Substitutions in an antibody Fv directed at a Pseudomonadota glyoxalase

The antibody Fv covered a patch on a glyoxalase from Pseudomonadota, formed by a proline- and glycine-rich turn bearing an arginine and an aspartate, and by hydrophobic strand residues near the end of the sequence. All structures and binding effects described here were computed estimates, which experiments would have to confirm.

Target, possibly one domain of the protein: MIGYITLGSDDPHGAAPFYDAVFGALGGTRSHTTETLAAWDFGPLRPQVMLTVPFEGAAASGNGSMVALMAPDPETVDRVHALALNQGAADEGAPGPRGPDFYAGYFRTPDGHKMNLFAVG

Starting Fv: VH: QVQLQQSGSEMARPGASVKLPCKASGDSNNFFSIHWVKQRHGHGPEWIGNIFFLFEYTNYAEKFKNKVTLTVDRSSRTVYMHLSRLTSEDSAVYYCTRYIGKEGYFYWGQGTSLTVSS VL: DILMTQTPLSLPVSLGDQASISCRSSQNLLDADGNNLLEWYLQRPGQSPKLLIYKASDRASGVPDRFSGSGSGTDFTLKISRVEAEDLGIYYCFQVLRLPLTFGGGTKLEIK

Predicted starting complex, target first:
């Protein structure tokens, strides 16, 4: 079980409102915030997501890394993807069917992290 | 290249349960689902349900909700279809299939012929 | 649920004839990339279904070019330009866009 993941940010405090909106729509709540770290909690036994200033150098996303955010249905994928774009994300692929049992939309956060929203039902 | 390996034939008695394997091989991608299709002799195919290999999330056609359970063994890359309380109406060929998103089509196993008789 | 309607149910032909089979879906079959998620299968007597066409118009590997698929959205057609003996059997269309996955009722291609 994944306990938490970290995403690099040069300004976690300043970036937090974007993640509040997107993670909040999926049941996440901000559990901790400092000048160098912000964290979101999704309930017991679920991974936390943290933005943190890197120990060295500027924040950057890893090539080929992506956080996949599970939604309960395609309507939620559509709604949260639109919310992400409204809050400053770049569109990386509009929501829609991606095969017989996978519905997904892709975006890149203002911090440069690739994510998707997906439903499997 | 993607392969789905199924047993050739299975036999069972009425009232018993059976477990039909579908082994995925030929690639290392674990982000896929297996769909199952039933075809009785003289009838058209019908979709049973699917299971995601990585998430183990399942969907069932309403007709099969109380008949079928799908499970995954990740160590052997095998999906199992469990059929319970067998009757003669469960005698059919059962195909497992995998949608190949890069190619845009379903790849089919060769089918397992299940015979339910006393 | 997406209803798949095939016509005709039976299609008698002479060898060498052109054959045309229609499949209609109750909902649009386009995916996020603009592909029509419809497949055509041939099931010969005593055999497993064999994929002929995917994405409404793409021929599967090894399928002769006398088979062609066309259509978009909700209306789809499979054509056989010159029917050969090996083409006889039951044809199914299959929508692969949305659960539950559904087949058409079948079209039997037979001699007469």
């Amino acid at each position: 079980m994944i306990g938490y993941i970290t995403l690099g940010s040069d300004d976690p405090h300043g970036a937090a409102p974007f993640y509040d909106a997107v993670f909040g729509a999926l049941g996440g709540t901000r559990s901790h915030t400092t000048e160098t770290l912000a964290a979101w909690d999704f309930g017991p036994l679920r991974p936390q997501v943290m933005l943190t200033v890197p120990f060295e150098g500027a924040a950057a996303s890893g090539n080929g890394s992506m956080v996949a955010l599970m939604a309960p249905d395609p309507e939620t994928v559509d709604r949260v993807h639109a919310l992400a774009l409204n809050q400053g994300a770049a569109d990386e692929g509009a929501p829609g069917p991606r095969g017989p049992d996978f519905y997904a939309g892709y975006f890149r956060t203002p911090d440069g992290h690739k994510m998707n929203l997906f439903a499997v039902g | 290249q993607v392969q789905l390996q199924q047993s050739g034939s299975e036999m069972a008695r009425p009232g018993a349960s059976v477990k039909l394997p579908c082994k995925a091989s030929g690639d290392s991608n674990n982000f896929f689902s297996i769909h199952w299709v039933k075809q009785r002799h003289g009838h058209g195919p019908e979709w049973i349900g699917n299971i995601f290999f990585l998430f183990e999330y399942t969907n069932y056609a309403e007709k099969f909700k109380n008949k079928v359970t799908l499970t995954v063994d990740r160590s052997s890359r095998t999906v199992y279809m469990h059929l319970s309380r067998l009757t003669s109406e469960d005698s059919a060929v059962y195909y497992c299939t995998r949608y190949i998103g890069k190619e845009g089509y379903f790849y089919w196993g060769q089918g397992t012929s299940l015979t339910v008789s006393s | 649920d997406i209803l798949m309607t095939q016509t005709p149910l039976s299609l008698p032909v002479s060898l060498g004839d052109q054959a045309s089979i229609s499949c209609r879906s109750s909902q649009n079959l386009l995916d996020a990339d603009g592909n029509n998620l419809l497949e055509w299968y041939l099931q010969r007597p005593g055999q497993s279904p064999k994929l002929l066409i995917y994405k409404a118009s793409d021929r599967a590997s090894g399928v002769p070019d006398r088979f062609s698929g066309s259509g978009s959205g909700t209306d789809f057609t499979l054509k056989i330009s010159r029917v050969e003996a090996e083409d006889l059997g039951i044809y199914y269309c299959f929508q692969v866009l949305r659960l539950p996955l559904t087949f058409g009722g079948g079209t039997k291609l037979e001699i007469k």

Numbering ran sequentially along each chain. Initially, the light chain lay mainly along target Gly96 to Pro100, while the heavy chain met target Asp101, Phe102, Phe118 and Val120 and shared the turn. The starting design served as the first lead.

(1) Heavy Tyr57Ser replaced a CDR-H2 ring that rested on target Val120. The variant scored far above the start and became the current lead. Serine only grazed Val120, heavy Phe31 gained contact with target Phe118, and some packing on target Pro97 and Asp101 disappeared. The ring may have hindered seating, although the contacts did not clearly explain the gain.

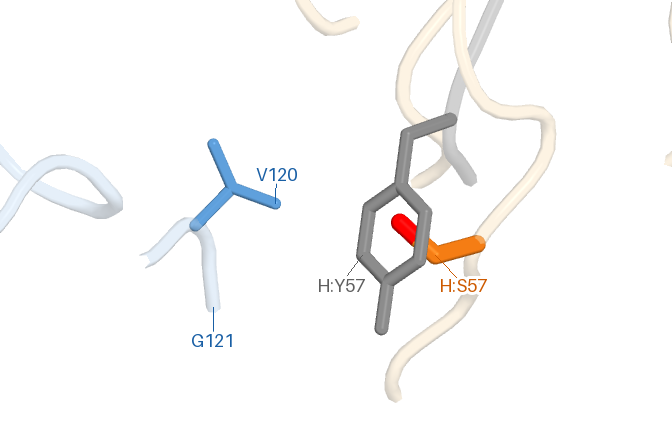
Heavy Tyr57Ser beside target Val120 and Gly121, with the old side chain gray, the new one orange and target residues blue. Each close-up shows one of several predicted models, with close polar atoms joined by dashes; the discussion ignores those that don't recur across predictions.

(2) Heavy Phe52Gly removed a CDR-H2 side chain lying against target Asp101 and Val120. This was expected to reduce affinity greatly. Glycine made no stable contact, and heavy Ser33 and Asn50 lost their hydrogen bonds to Asp101. Removing the ring probably left a gap beside the valine.

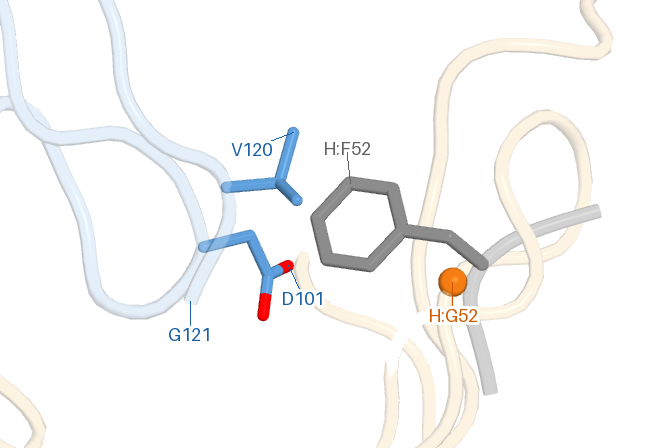
Heavy Phe52Gly with target Asp101, Val120 and Gly121.

(3) Heavy Phe55Arg + heavy Tyr99Glu + light Asp33Glu altered residues that met, respectively, target Met70 and Val120, Gly99 and Pro100, and Arg98 through a salt bridge. The variant fell far below the current lead and could not be reliably placed. Charges on two largely nonpolar surfaces were a plausible cause, but no substitution was isolated.

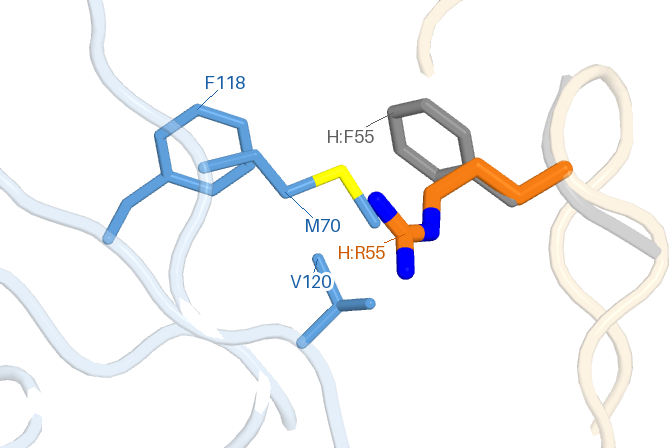
Heavy Phe55Arg, overlaid on the lead's pose, with target Met70, Phe118 and Val120.

(4) Heavy Phe31Tyr + heavy Phe52Leu + heavy Tyr99Asp changed three rings, which covered target Phe102 and Phe118, Asp101 and Val120, and Gly99 and Pro100. A large reduction in affinity was expected, and the binding position became uncertain. Among other possibilities, the new carboxylate may have been ill suited to the neighborhood of target Asp101.

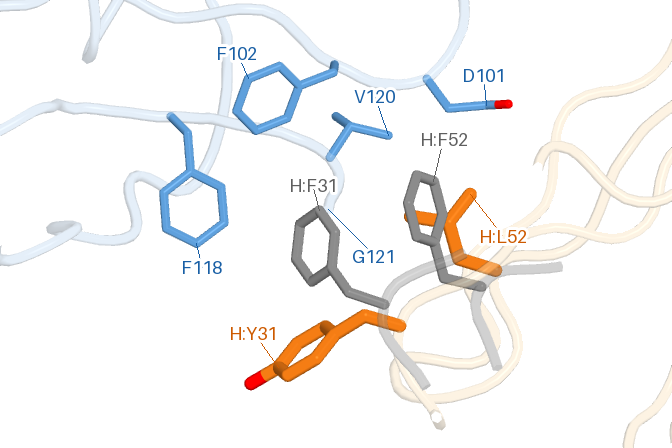
Heavy Phe52Leu + heavy Phe31Tyr with target Asp101, Phe102, Phe118 and Val120.

(5) In heavy Phe52Met + light Asp31Asn + light Leu101Ser, the phenylalanine had touched target Asp101 and Val120, the aspartate had skimmed Pro97 to Gly99, and the leucine had covered Pro100. The combination scored below the current lead. Methionine kept only Val120, asparagine hydrogen-bonded to the target Arg98 backbone, and serine hardly reached Pro100. Lost packing may have outweighed the added bond.

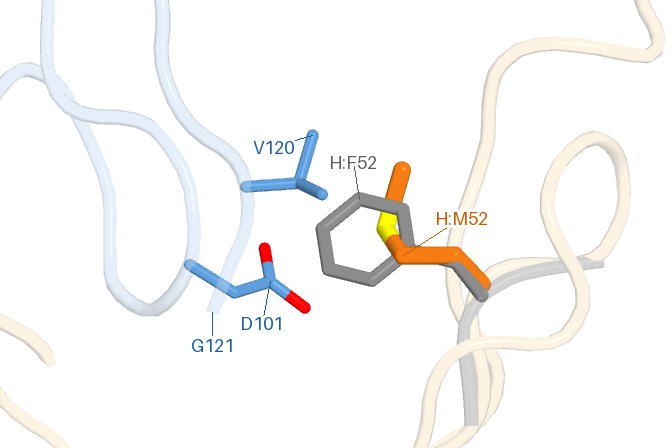
Heavy Phe52Met near target Asp101, Val120 and Gly121.

(6) Light Ala32Gly deleted a methyl group from a CDR-L1 residue that nestled against target Gly96 and Arg98 and made a backbone hydrogen bond with Pro97. The substitution was expected to reduce affinity. The bond survived but the packing did not, suggesting that the methyl filled useful space; glycine may also have loosened the loop.

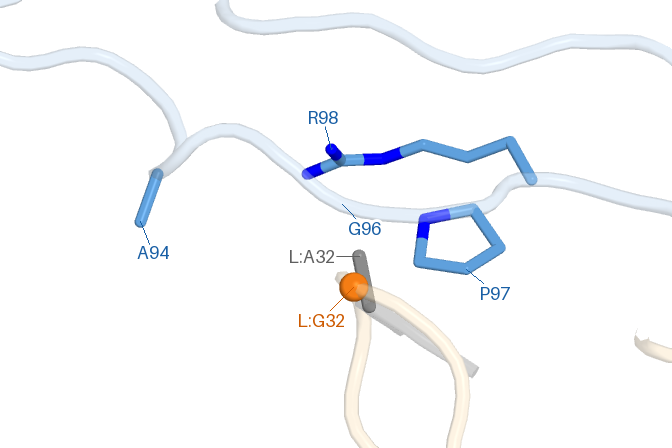
Light Ala32Gly alongside target Gly96, Pro97 and Arg98.

(7) Heavy Phe52Leu + heavy Phe55Leu + light Asp31Gly exchanged both rings around target Val120, which also touched Asp101 and Met70 respectively, and the aspartate near Pro97. This variant scored below the current lead. Heavy Leu52 met target Val120 and Gly121, heavy Leu55 retained only Met70, and light Gly31 brushed Pro97. Branched side chains perhaps enclosed the valine less well than rings.

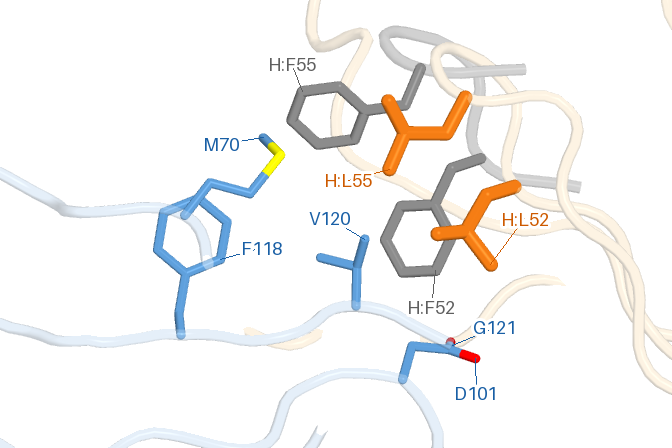
Heavy Phe52Leu + heavy Phe55Leu with target Met70, Asp101 and Val120.

(8) Heavy Asn50Gln + light Asp33Ser + light Arg98Pro affected a hydrogen bond to target Asp101, the salt bridge to target Arg98, and a CDR-L3 residue without stable contact. Affinity was expected to drop sharply, and no dependable pose emerged. Serine could not supply the salt bridge, though the longer amide or the proline could also have been responsible.

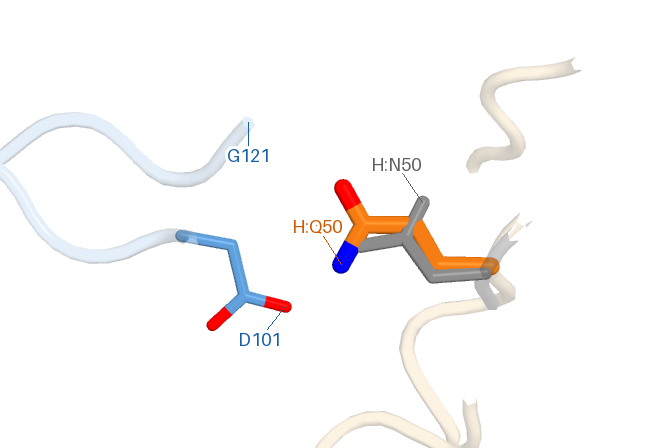
Heavy Asn50Gln, overlaid on the lead's pose, with target Asp101 and Gly121.

(9) Heavy Tyr99His + light Asp31Val + light Asp33Gln replaced the ring on target Gly99 and Pro100, a marginal contact near Pro97, and the partner of Arg98. The result scored far below the current lead, with its placement unresolved. Removing two negative charges near the target arginine may have mattered, as may the smaller ring.

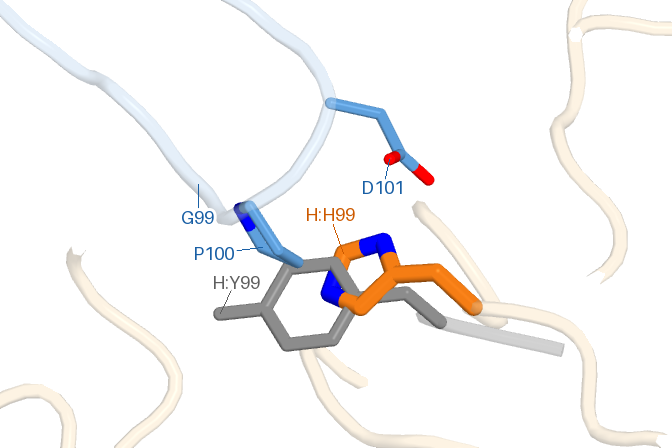
Heavy Tyr99His beside target Gly99, Pro100 and Asp101.

(10) Heavy Ser33Thr + light Asp31Pro + light Ala32Ser changed a hydrogen-bond donor to target Asp101 and neighboring residues facing Gly96 to Gly99. These were expected to reduce affinity substantially, and the complex could not be modelled with confidence. Proline might have distorted CDR-L1 beside its backbone bond to target Pro97, but individual effects were inseparable.

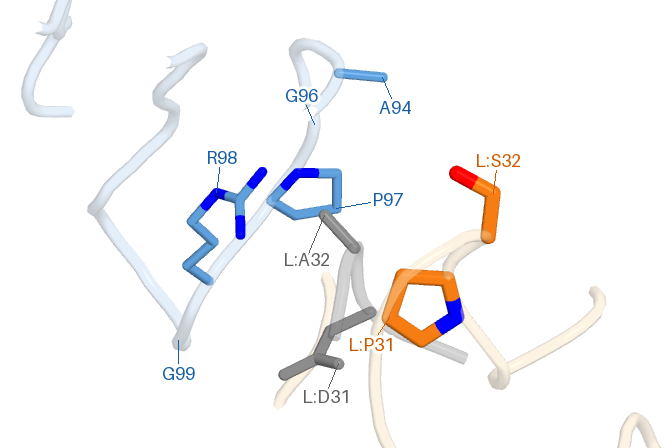
Light Ala32Ser + light Asp31Pro, overlaid on the lead's pose, along target Gly96 to Gly99.

(11) Heavy Phe52His + heavy Phe55Tyr + heavy Gly101Gln altered the two rings spanning target Asp101, Val120 and Met70, and a CDR-H3 glycine lacking steady contact. The set was expected to enhance affinity and became the current lead. Both new rings met Val120, tyrosine kept Met70, and glutamine hydrogen-bonded to the target Arg98 backbone. Retained ring packing plus this bond may have offset the loss of hydrogen bonds from heavy Ser33 and Asn50 to Asp101.

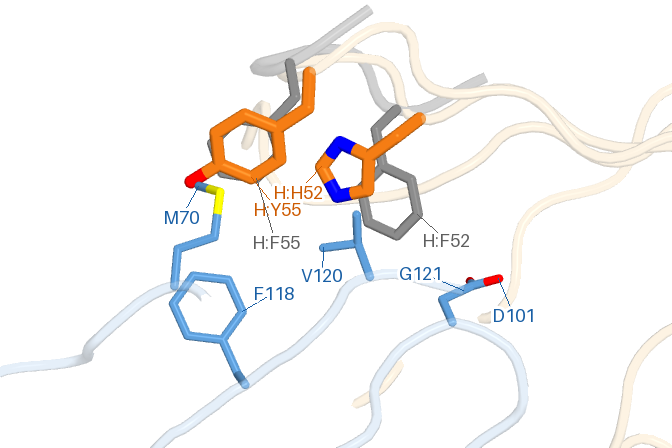
Heavy Phe55Tyr + heavy Phe52His with target Met70, Asp101 and Val120.

(12) Light Val96Thr added polarity to a CDR-L3 residue at the fringe of target Gly99 and Pro100. Predicted affinity was essentially unchanged, and the lead was kept. Threonine, similar in shape, remained equally peripheral, although light Leu101 lost its packing on Pro100.

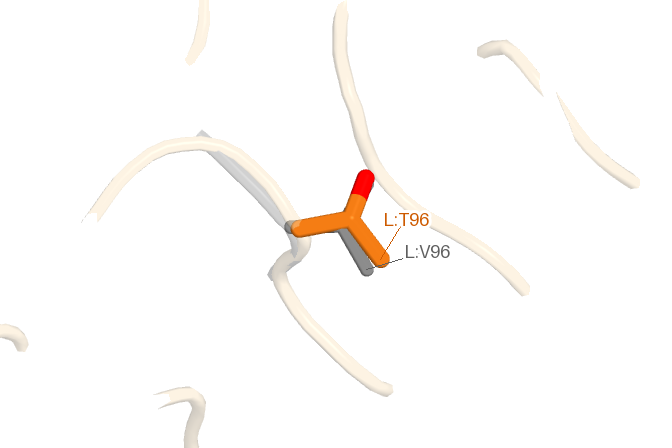
Light Val96Thr, with no target residue close enough to draw.

(13) Heavy Ser57Lys + light Asp31Ser + light Arg98Tyr replaced a serine grazing target Val120, an aspartate now hydrogen-bonded to the target Gly99 backbone, and an arginine without lasting contact. Scoring above the current lead, this variant took its place. Lysine lay against Val120 and hydrogen-bonded to its backbone, tyrosine packed against target Pro97, and light Ser31 lost the Gly99 bond. The flexible lysine may have fitted where the original tyrosine did not, and aromatic rings generally suit proline, but neither could be credited alone.

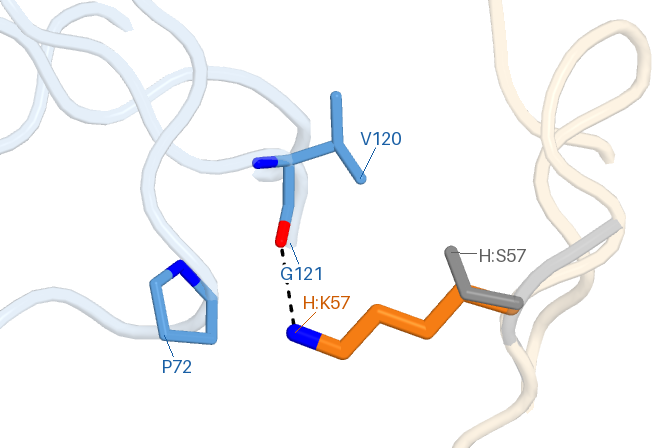
Heavy Ser57Lys with target Pro72, Val120 and Gly121.

(14) Heavy Phe31Tyr + heavy Ser33Asn + light Leu97Ile changed residues resting on target Phe102, Phe118 and Val120, on Asp101, and on Pro97, respectively. The variant scored below the current lead. Asparagine gained a hydrogen bond to Asp101 and isoleucine kept Pro97, but tyrosine held only Val120. Its hydroxyl may have been poorly accommodated by the two target phenylalanines.

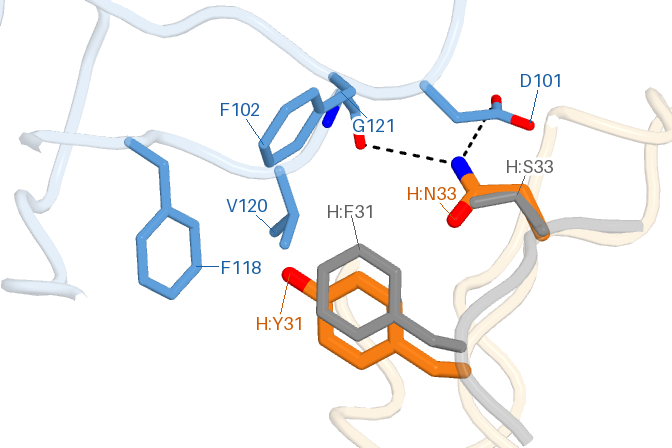
Heavy Phe31Tyr + heavy Ser33Asn with target Asp101, Phe102, Phe118 and Val120.

(15) Light Leu99His replaced a CDR-L3 side chain touching target Gly121. The variant scored about level with the current lead and was not adopted. Histidine kept that contact and hydrogen-bonded to the target Pro100 backbone, while heavy Asn50 regained its bond to Asp101. Shedding water from these polar groups may have cancelled the benefit.

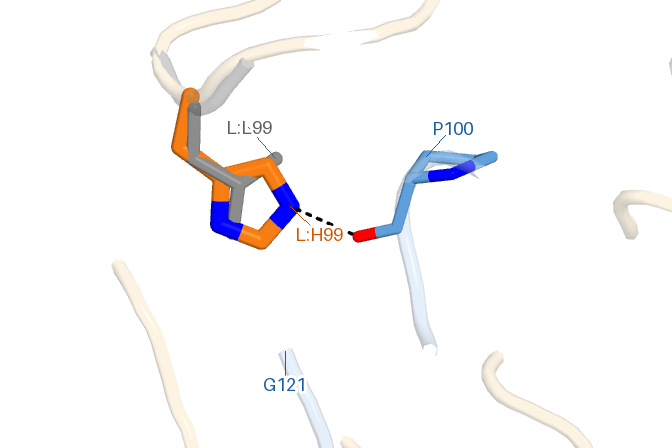
Light Leu99His beside target Pro100 and Gly121.

(16) Light Val96Ile enlarged the residue bordering target Gly99 and Pro100. No appreciable change in affinity was expected, so valine stayed. Isoleucine still scarcely reached either residue, consistent with a position too distant for small changes to matter.

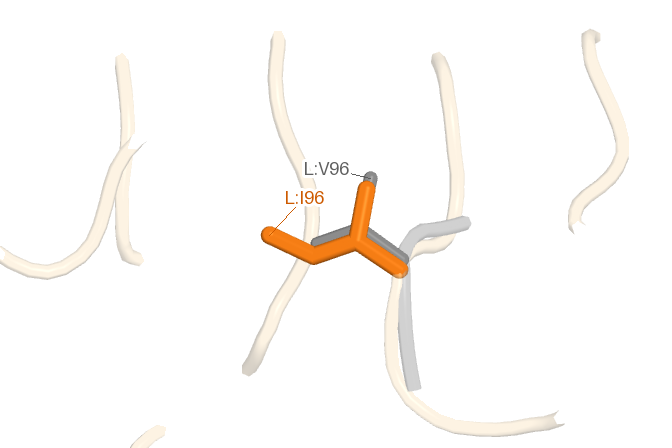
Light Val96Ile, with no target residue within drawing range.

(17) Heavy Ser33Gly removed a CDR-H1 side chain lying against target Asp101. It scored much the same as the current lead, which was retained. Glycine hydrogen-bonded to Asp101 through its backbone, possibly compensating for the lost contact.

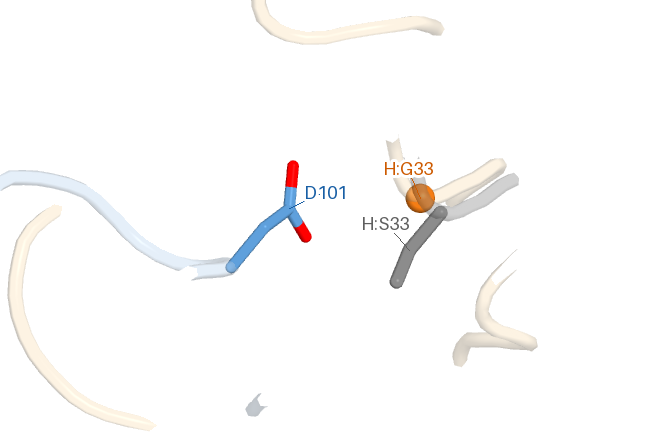
Heavy Ser33Gly next to target Asp101.

Variant 13 was the best design overall. It carried heavy Phe52His + Phe55Tyr + Tyr57Lys + Gly101Gln and light Asp31Ser + Arg98Tyr, had a confidently modelled interface, and was expected to enhance affinity greatly over the start.

Final Fv: VH: QVQLQQSGSEMARPGASVKLPCKASGDSNNFFSIHWVKQRHGHGPEWIGNIHFLYEKTNYAEKFKNKVTLTVDRSSRTVYMHLSRLTSEDSAVYYCTRYIQKEGYFYWGQGTSLTVSS VL: DILMTQTPLSLPVSLGDQASISCRSSQNLLSADGNNLLEWYLQRPGQSPKLLIYKASDRASGVPDRFSGSGSGTDFTLKISRVEAEDLGIYYCFQVLYLPLTFGGGTKLEIK

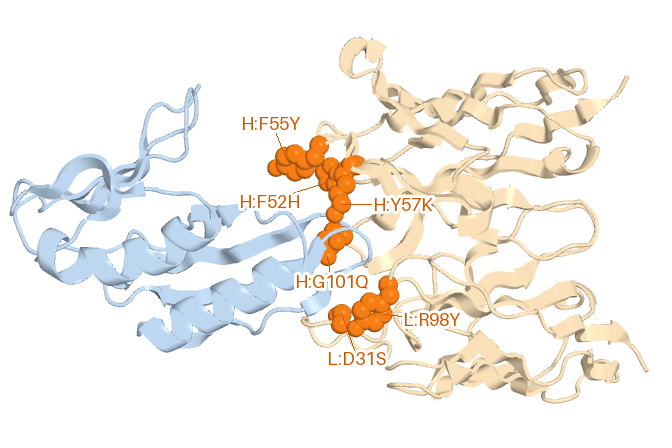
The final complex, with the target pale blue, the binder pale orange and side chains differing from the start as orange spheres.

On the target's hydrophobic strands, the predictions favored phenylalanine at heavy 31 against Phe102 and Phe118, and rings at heavy 52 and 55 around Val120 and Met70. Serine or lysine at heavy 57 was preferred to tyrosine. Along the turn, the best design covered target Pro100 with heavy Tyr99, heavy Phe106 and light Leu101, and target Pro97 with light Leu97 and Tyr98, while light Ala32 fitted against target Gly96 and Arg98. Its polar contacts included light Asp33 to target Arg98, heavy His35 to target Asp101, and heavy Lys57, Asn59 and Gln101 to the target backbone.

The predictions most directly disfavored glycine at heavy 52 or light 32. Every variant altering heavy Tyr99 or light Asp33 also fared much worse, though always alongside other substitutions. Light 96, light 99 and heavy 33 tolerated the single substitutions tried, and extra hydrogen bonds alone did not ensure higher predicted affinity.